Mutations in a nanobody designed against a GntR family regulator

The target was a GntR family transcriptional regulator from Actinomycetes. Its modelled binding site was mostly helical and mixed charged side chains with hydrophobic ones. All structures and binding effects described here were predicted, and none were measured.

Target sequence: MVDRSLPLGPYAAVFAPLPAEGRAEAVTRRLGEAIALGLLPDGCMLPHEGDLADRFGVATVTVREALGALREADLIVTRRGRGGGSFVRSPADGGRAAMLARLAHLGLGDLRDLADHYTAISGRCAYLAAERADEDDLTRLHRLAAQRAAPDEPGGIPRLEGNFHLELAAVAQSARLTREEMALQRQAGPLLWLAHAEAGGAAATTAAHERIASAVAGGDPGTARARAEDHVSELFDSVRTLHRHARGSRTRRTP

Starting nanobody (VHH) sequence: EVQLVESGGRLVRTGGSLRLSCAASGFTVSDARMGWFRQAPGKEREVVAAIDGSIGLKWHADFVKGRFTISRDNAKNTVYLQMNSLKPEDTAVYYCAADLGIPFDGEYDYWGQGTQVTVSS

Computed backbone of the complex, before any changes:
């Protein structure tokens, strides 16, 4: 039987350590949002409780409590016995309406700051990756750059973006930049899901990742940075367009 | 403008029941993650219960499980905390909080002024 468990490496942002307060609630929120956004594919098996506890920095009992809440919400199903575990069940609407409302409340200044931060970190990671990548790094980076998402797959673009940019940060060999990238992928993921749910966005993201990886493989730091910055600019142009539409819809809805 | 207004806090006897209300304006509770927190004098604020409006995901802290229940009424744009089997250690100011924000780091950015719950022996 083929093992269907998720590898932890490509999903590092989802399983990044949690702050200490409200730990069970925070685990529940982190996993629930990841499932709702498609960052954890429907039908996949979650890491075992011990692995989750280690990754989140919480007690195993805390993870069990969170998984219980997720089962109650029908976001996972648990099977006992050999080959058992907790399996993801993606909801039908993926929380789209609530995320659009959240976007509508976000200020333009906040979006600009996020885009600027994302651009700075991704550009620098690409630059350093081009200087520091070895052949094993390039193999992994090309594999991630080539990943695809179905045209209408909820959360496909945040998954592609997270996988690629976290690997890019790892190749850059900077723990500080990796922590910043993890935070950016969590902060930007919902916006990217909303903005790029339309057909064609995933293909454009794959193409941009391939261009960046090519520059990294060629050992060209300036080009790698420029391509990363262009990619982020294109992503956030779409987010700003969606933000404008979401604010217009909220205005009509409120008398 | 986002506003959260708690009500319903009062003095009750041990074993009693109480329902707190959080009326929200400036956003729709079904579009947000809402939480109830409490803080006793000199203690750190702690999360009591939470509900994600979009997916209906509910969470209750172990120290209130079986006694407290979070719920909402979307027509009234209101979140509730039903508090049963109250104990003196439940005495605190209870706060309603909302997470509407991007960035998506689990921060509750909007807070009500709080409502006092006092449980007497």
């Amino acid at each position: 039987m083929v093992d269907r468990s998720l590898p932890l490496g490509p999903y590092a942002a989802v399983f990044a350590p949690l702050p200490a307060e409200g730990r069970a609630e925070a685990v529940t929120r982190r996993l629930g949002e990841a499932i709702a956004l498609g960052l954890l594919p429907d039908g996949c098996m979650l890491p075992h409780e011990g692995d989750l506890a280690d990754r989140f920095g919480v007690a195993t009992v805390t993870v069990r409590e969170a998984l219980g809440a997720l089962r109650e919400a029908d976001l996972i199903v648990t099977r006992r016995g050999r080959g058992g575990g907790s399996f993801v069940r993606s909801p039908a609407d993926g929380g789209r309406a609530a995320m659009l409302a959240r976007l509508a409340h976000l200020g333009l200044g906040d979006l600009r700051d996020l885009a600027d931060h994302y651009t700075a970190i991704s550009g620098r990671c690409a630059y350093l990756a081009a200087e520091r990548a070895d052949e094993d790094d390039l193999t992994r980076l090309h594999r991630l750059a080539a990943q695809r998402a179905a045209p209408d797959e909820p959360g496909g673009i945040p998954r592609l973006e997270g996988n690629f940019h976290l690997e890019l940060a790892a190749v850059a060999q900077s723990a500080r930049l990796t922590r910043e990238e993890m935070a950016l992928q969590r902060q930007a993921g919902p916006l990217l899901w909303l903005a790029h749910a339309e057909a064609g966005g995933a293909a454009a993201t794959t193409a941009a990742h391939e261009r960046i990886a090519s520059a990294v493989a060629g050992g060209d730091p300036g080009t790698a940075r420029a391509r990363a910055e262009d990619h982020v600019s294109e992503l956030f142009d779409s987010v700003r367009t969606l933000h404008r539409h979401a604010r217009g819809s909220r205005t009509r809805r409120t008398p | 403008e986002v506003q959260l207004v708690e009500s319903g806090g009062r003095l009750v006897r041990t074993g009693g029941s109480l329902r707190l209300s959080c009326a929200a304006s400036g956003f729709t509770v079904s579009d947000a993650r809402m939480g109830w927190f409490r803080q006793a004098p000199g203690k750190e604020r702690e999360v009591v219960a939470a509900i994600d409006g979009s997916i209906g995901l509910k969470w209750h802290a172990d120290f209130v499980k079986g006694r407290f229940t979070i719920s909402r009424d979307n027509a009234k744009n209101t979140v509730y905390l039903q508090m049963n089997s109250l104990k003196p250690e439940d005495t605190a100011v209870y706060y309603c909080a909302a997470d509407l924000g991007i960035p998506f780091d689990g921060e509750y950015d909007y807070w009500g002024q709080g409502t006092q719950v006092t449980v007497s022996s």

Residues were numbered sequentially along each chain, not by an antibody scheme. Each design carried mutations in the nanobody and was compared with the parent sequence, meaning the best design up to that point.

1. Phe104 to His, in CDR3, had a strongly negative predicted effect. Phe104 had rested against target Glu33, Leu37, Arg186 and Pro190, whereas the mutant could not be placed reliably. The more polar imidazole probably suited this partly hydrophobic patch poorly.

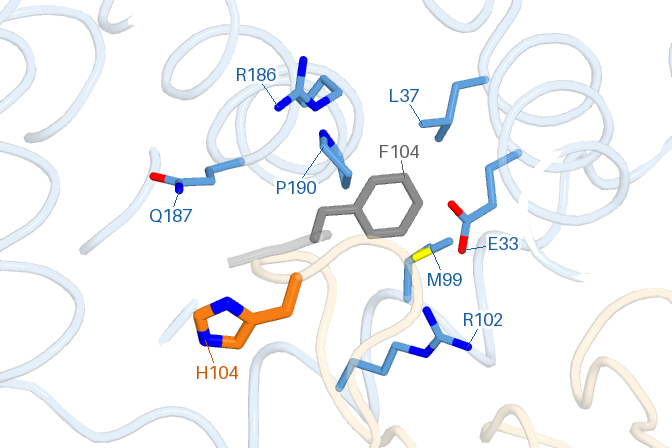
Phe104 to His, laid onto the parent's pose, with the old side chain gray, the new one orange and target residues, including Leu37, Arg186 and Pro190, blue. Throughout, dashed lines are the polar contacts of just the one model drawn; the text goes by what most predictions agree on, which may be fewer bonds.

2. Ser54 to Asp in CDR2 was combined with Ile102 to Val in CDR3, and the predicted effect was strongly negative. Ser54 had contacted target Ala98, and Ile102 had lain against target Leu106 and Gln187. No dependable binding mode emerged. Either the added charge or the shorter hydrophobic side chain could have been responsible.

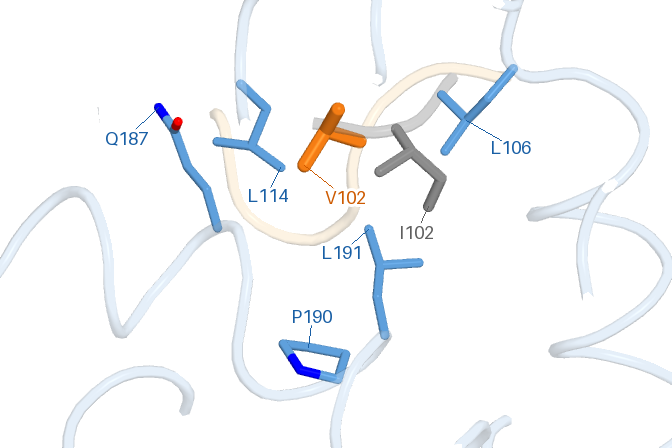
Ile102 to Val, with target Leu106, Gln187 and Leu191.

3. For Ala32 to Trp, in CDR1, the predicted effect was about neutral. Alanine had no stable partner, while tryptophan lay against target His105 and hydrogen-bonded to it. However, binder Ser54, Leu57 and Leu100 lost their respective contacts with target Ala98, Leu75 and His105, which may have cancelled the gain. The mutation was not kept.

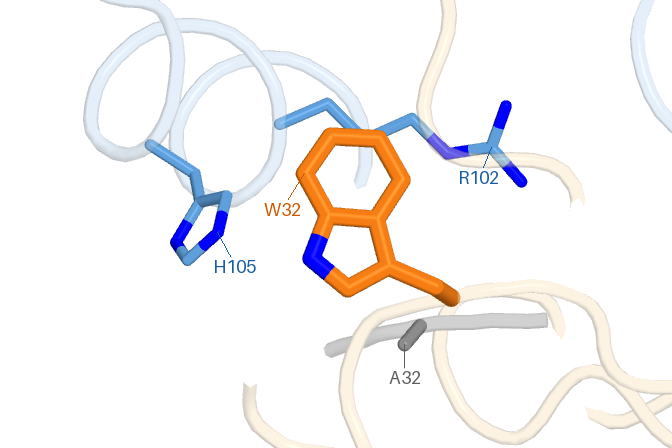
Ala32 to Trp, with target Arg102 and His105.

4. Tyr108 to Phe, in CDR3, gave a negative predicted effect. Tyr108 had formed a hydrogen bond to target Glu25, and the mutant's position on the target was uncertain. Because phenylalanine keeps the ring and lacks only the hydroxyl, the result suggested that this bond mattered.

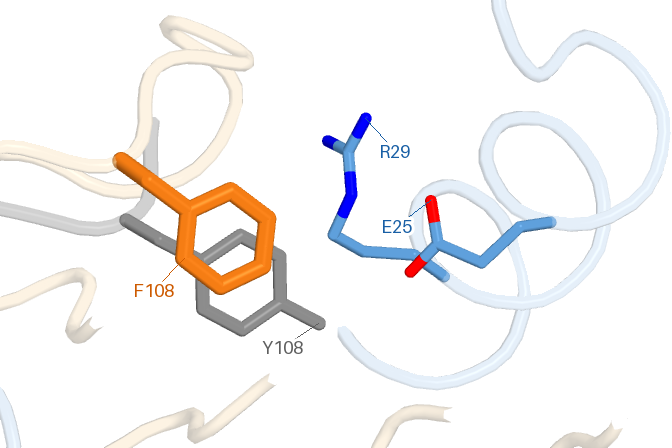
Tyr108 to Phe, with target Glu25 and Arg29.

5. Ile55 to Phe in CDR2 and Gly106 to Pro in CDR3 together had a negative predicted effect. Ile55 had only grazed target Gly32 and Leu75, while the Gly106 backbone had hydrogen-bonded to target Arg29. The new complex was too uncertain to interpret. Proline may have distorted the loop, or phenylalanine may have been too bulky.

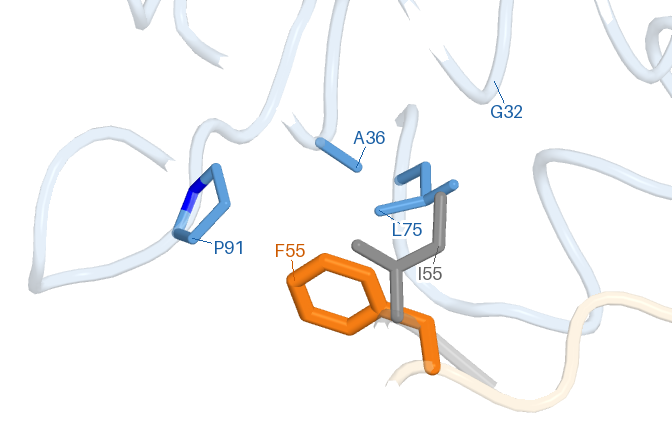
Ile55 to Phe, with target Gly32, Ala36 and Leu75.

6. Two CDR2 mutations, Ser54 to Gly and Leu57 to Tyr, produced a large negative predicted effect. Ser54 had touched target Ala98, and Leu57 had fitted against target Thr28 and Leu75. No reliable placement was found. A looser backbone and a larger, more polar side chain were both plausible causes.

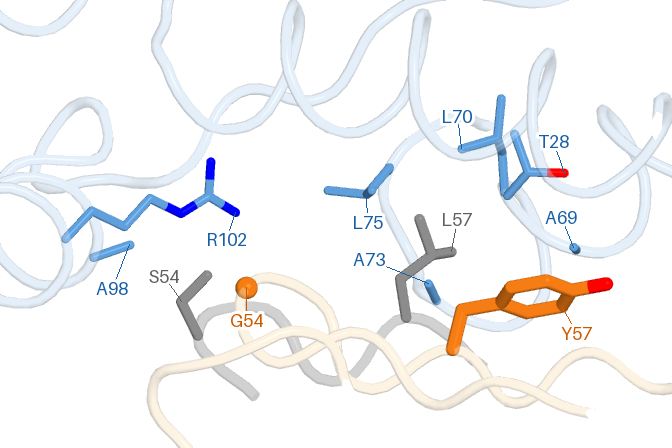
Leu57 to Tyr and Ser54 to Gly, with target Thr28, Leu75 and Ala98.

7. When Arg33 to Trp in CDR1 accompanied Phe104 to Ser, the predicted effect was strongly negative. Arg33 had formed a salt bridge with target Glu25 and lain against target Arg29. The design, which had no clear binding mode, removed both that charge and the ring beside target Leu37 and Pro190. The two losses could not be separated.

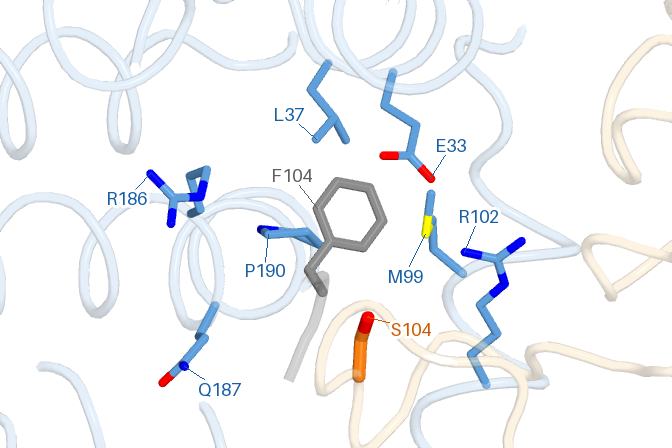
Phe104 to Ser, laid onto the parent's pose, with target Leu37, Arg186 and Pro190.

8. Pairing Ser54 to Asp with Leu57 to Ala had a strongly negative predicted effect. The new contacts could not be established. Alanine probably could not reach target Thr28 and Leu75 as leucine had, although aspartate near target Ala98, shared with design 2, may also have contributed.

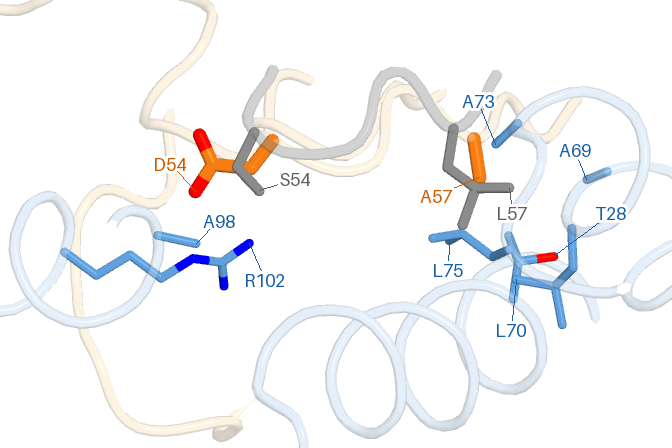
Leu57 to Ala and Ser54 to Asp, with target Thr28, Leu75 and Ala98.

9. Tyr108 to Glu led to a strongly negative predicted effect. The nanobody had no well-defined position on the target. Replacing the hydrogen-bond donor beside target Glu25 with another carboxylate probably turned attraction into repulsion, consistent with a larger penalty than phenylalanine had incurred.

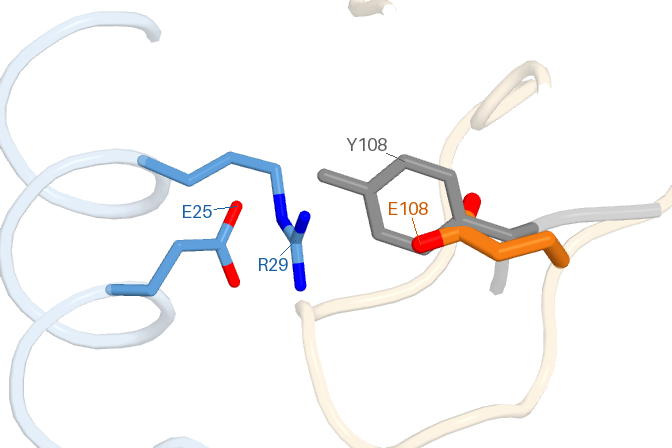
Tyr108 to Glu, laid onto the parent's pose, with target Glu25 and Arg29.

10. With Phe27 to Tyr in CDR1 and Tyr108 to Pro, the predicted effect was strongly negative. Phe27 had only brushed target His105, and the mutant complex was unreliable. Proline could not supply tyrosine's hydrogen bond to target Glu25, an explanation in line with designs 4 and 9, though neither mutation was isolated.

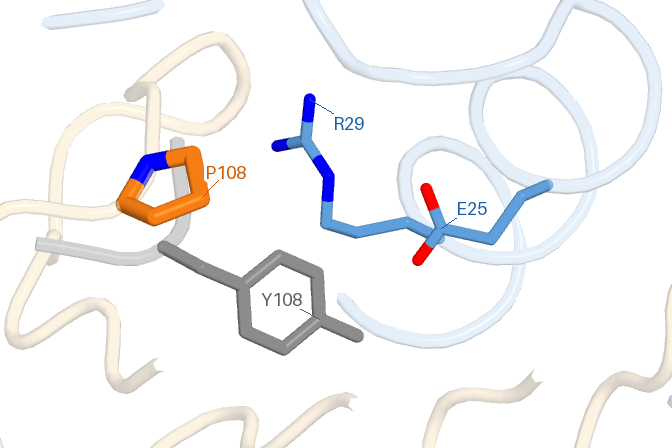
Tyr108 to Pro, with target Glu25 and Arg29.

11. Ser54 to Met, together with Pro103 to Gly in CDR3, had a positive predicted effect. Methionine kept serine's contact with target Ala98 and also reached Glu33 and Arg102. Gly103, like the proline, touched the target only lightly, but neighbouring Phe104 gained a backbone-to-backbone hydrogen bond with target Arg186, and binder Asp105 settled against the same arginine. Longer reach, a more flexible loop or both may have helped. This design became the parent sequence.

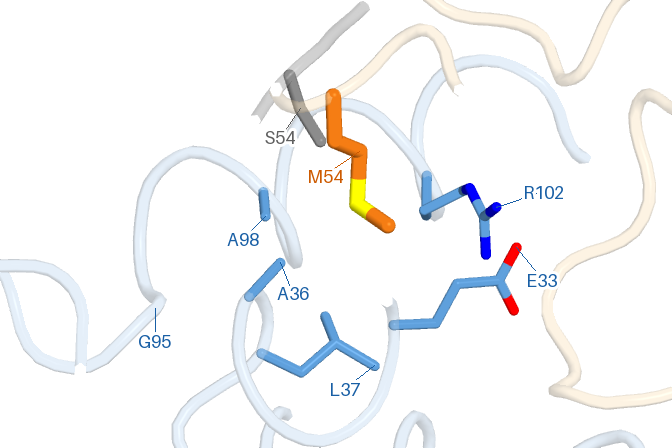
Ser54 to Met, with target Glu33, Ala98 and Arg102.

12. For Arg33 to Gln, the predicted effect was strongly negative. In the parent sequence, Arg33 lay against target Arg29 despite their like charges. A neutral side chain might have relieved that repulsion, yet the mutant could not be placed with confidence. The contacts did not explain this result.

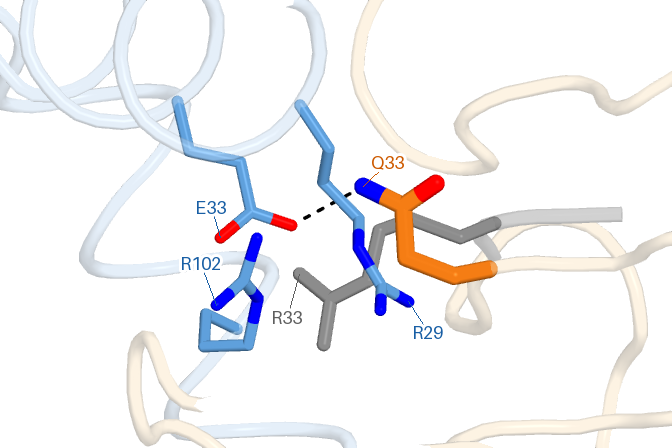
Binder Arg33 to Gln, with target Arg29, Glu33 and Arg102.

13. Trp59 to His in CDR2 and Asp109 to Glu in CDR3 gave a positive predicted effect. Tryptophan had covered target Ala24, Glu25 and Thr28. Histidine contacted target Ala24, Glu25 and Glu65 and added hydrogen bonds to Thr28 and the Glu25 backbone. The smaller, polar ring plausibly suited this surface, although position 109, which had no stable contact before or after, could have acted indirectly. Both mutations were carried forward.

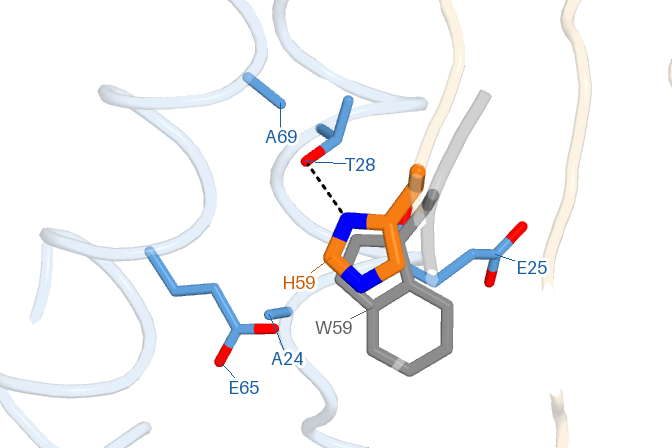
Trp59 to His, with target Glu25, Thr28 and Glu65.

14. Asp52 to Ser and Lys58 to Arg, both in CDR2, had a negative predicted effect. Serine replaced a like-charge pairing with target Glu33 by a hydrogen bond, while position 58 still only skimmed target Ala69. Binder Ile55 traded target Leu75 for Glu33, and binder Asp31 and Met54 lost target Ala101 and Ala36, respectively. The lost packing may have outweighed the local gain.

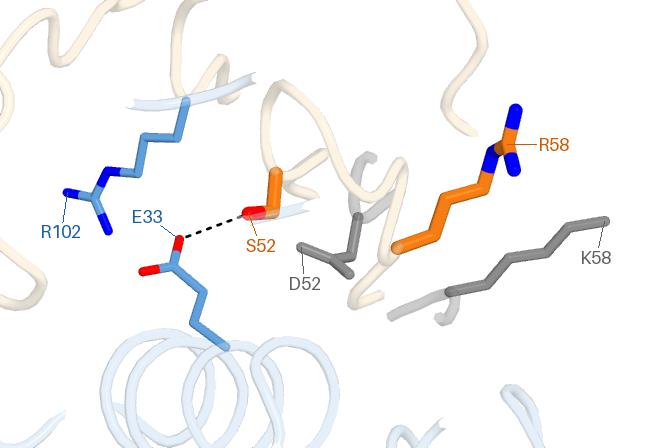
Asp52 to Ser and Lys58 to Arg, with target Glu33 and Arg102.

15. Met54 to Tyr was combined with Leu57 to Ala, and the predicted effect was negative. Tyrosine hydrogen-bonded to target Glu33 and reached Met99, but gave up methionine's contacts with target Leu37 and Arg102. Alanine touched only target Ala69, where leucine had met Thr28, Leu70 and Leu75. Binder His59 also lost its bond to the target Glu25 backbone. Gains elsewhere, including a salt bridge from binder Lys65 to target Glu65, apparently did not compensate.

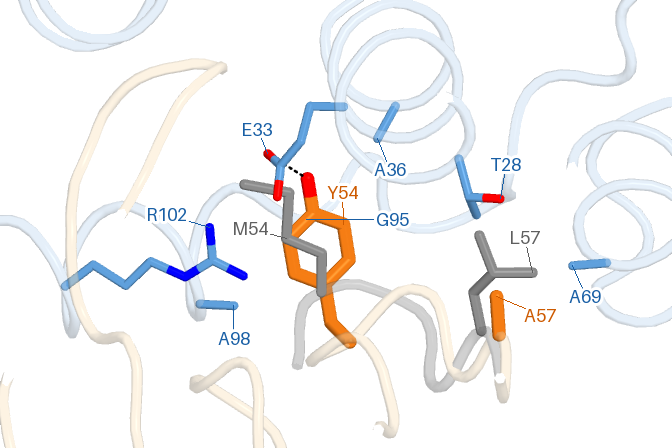
Met54 to Tyr and Leu57 to Ala, with target Thr28, Glu33, Ala69 and Ala98.

16. Phe104 to Met produced a positive predicted effect. In the parent sequence, the ring had contacted target Ala13, Val14, Arg30, Leu39 and Pro190. Methionine lay against target Ala34, Leu39, Arg186 and Pro190 and preserved the backbone hydrogen bond with Arg186. Binder Met54 gained target Met99, though a few contacts elsewhere were lost. A flexible side chain that remained hydrophobic probably fitted better than the rigid ring. The mutation was kept.

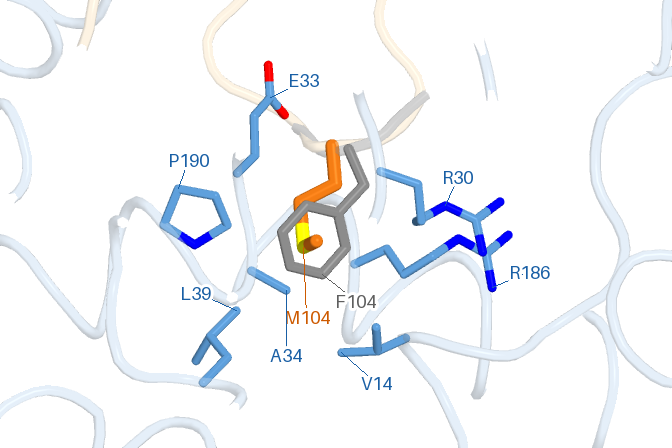
Phe104 to Met, with target Ala34, Leu39, Arg186 and Pro190.

17. Met54 to Ser and His59 to Trp restored two starting residues, with a strongly negative predicted effect. Serine hydrogen-bonded to target Arg102 but lacked methionine's packing against Glu33, Leu37 and Met99. Tryptophan retained target Ala24 and Glu25 but lost histidine's hydrogen bonds to Thr28 and Glu65. Binder Ile102 also shifted from target Met99 and Leu103 to Arg102 and Leu106. The result supported Met54 and His59 as a pair without showing which mattered more.

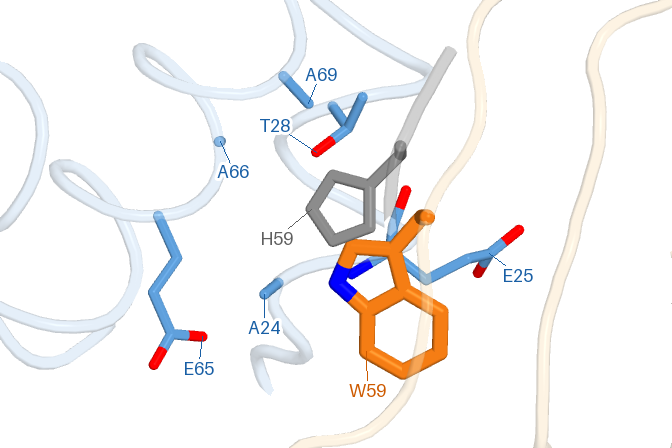
His59 to Trp, with target Ala24, Glu25, Thr28 and Glu65.

Design 16 was the best overall, and its predicted binding was far better than that of the starting nanobody. It carried Ser54 to Met, Trp59 to His, Pro103 to Gly, Phe104 to Met and Asp109 to Glu.

Final sequence: EVQLVESGGRLVRTGGSLRLSCAASGFTVSDARMGWFRQAPGKEREVVAAIDGMIGLKHHADFVKGRFTISRDNAKNTVYLQMNSLKPEDTAVYYCAADLGIGMDGEYEYWGQGTQVTVSS

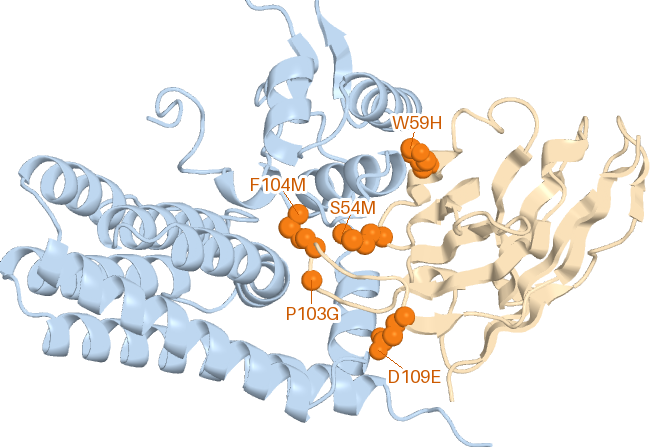
The final complex, with the target pale blue, the binder pale orange and the side chains that differ from the start as orange spheres.

The predictions favored an interface carried mainly by CDR2 and CDR3. In CDR3, single mutations supported a hydrophobic residue at 104, preferably methionine, against target Leu39 and Pro190, and tyrosine at 108 to hydrogen-bond with target Glu25. Alongside them, binder Ile102 met target Met99, Leu103 and Leu191, and binder Asp105 formed salt bridges with target Arg30 and Arg186. In CDR2, where the evidence came from paired mutations, the favored residues were a long, flexible methionine at 54, leucine at 57 against target Leu70 and Leu75, and a hydrogen-bonding histidine at 59 beside target Thr28 and Glu65. Arginine was also preferred at binder position 33, for unclear reasons. The predictions argued against polar residues at 104, losing the hydroxyl or adding an acid at 108, and combinations that put aspartate at 54, replaced Leu57 or gained a hydrogen bond at the expense of surrounding packing.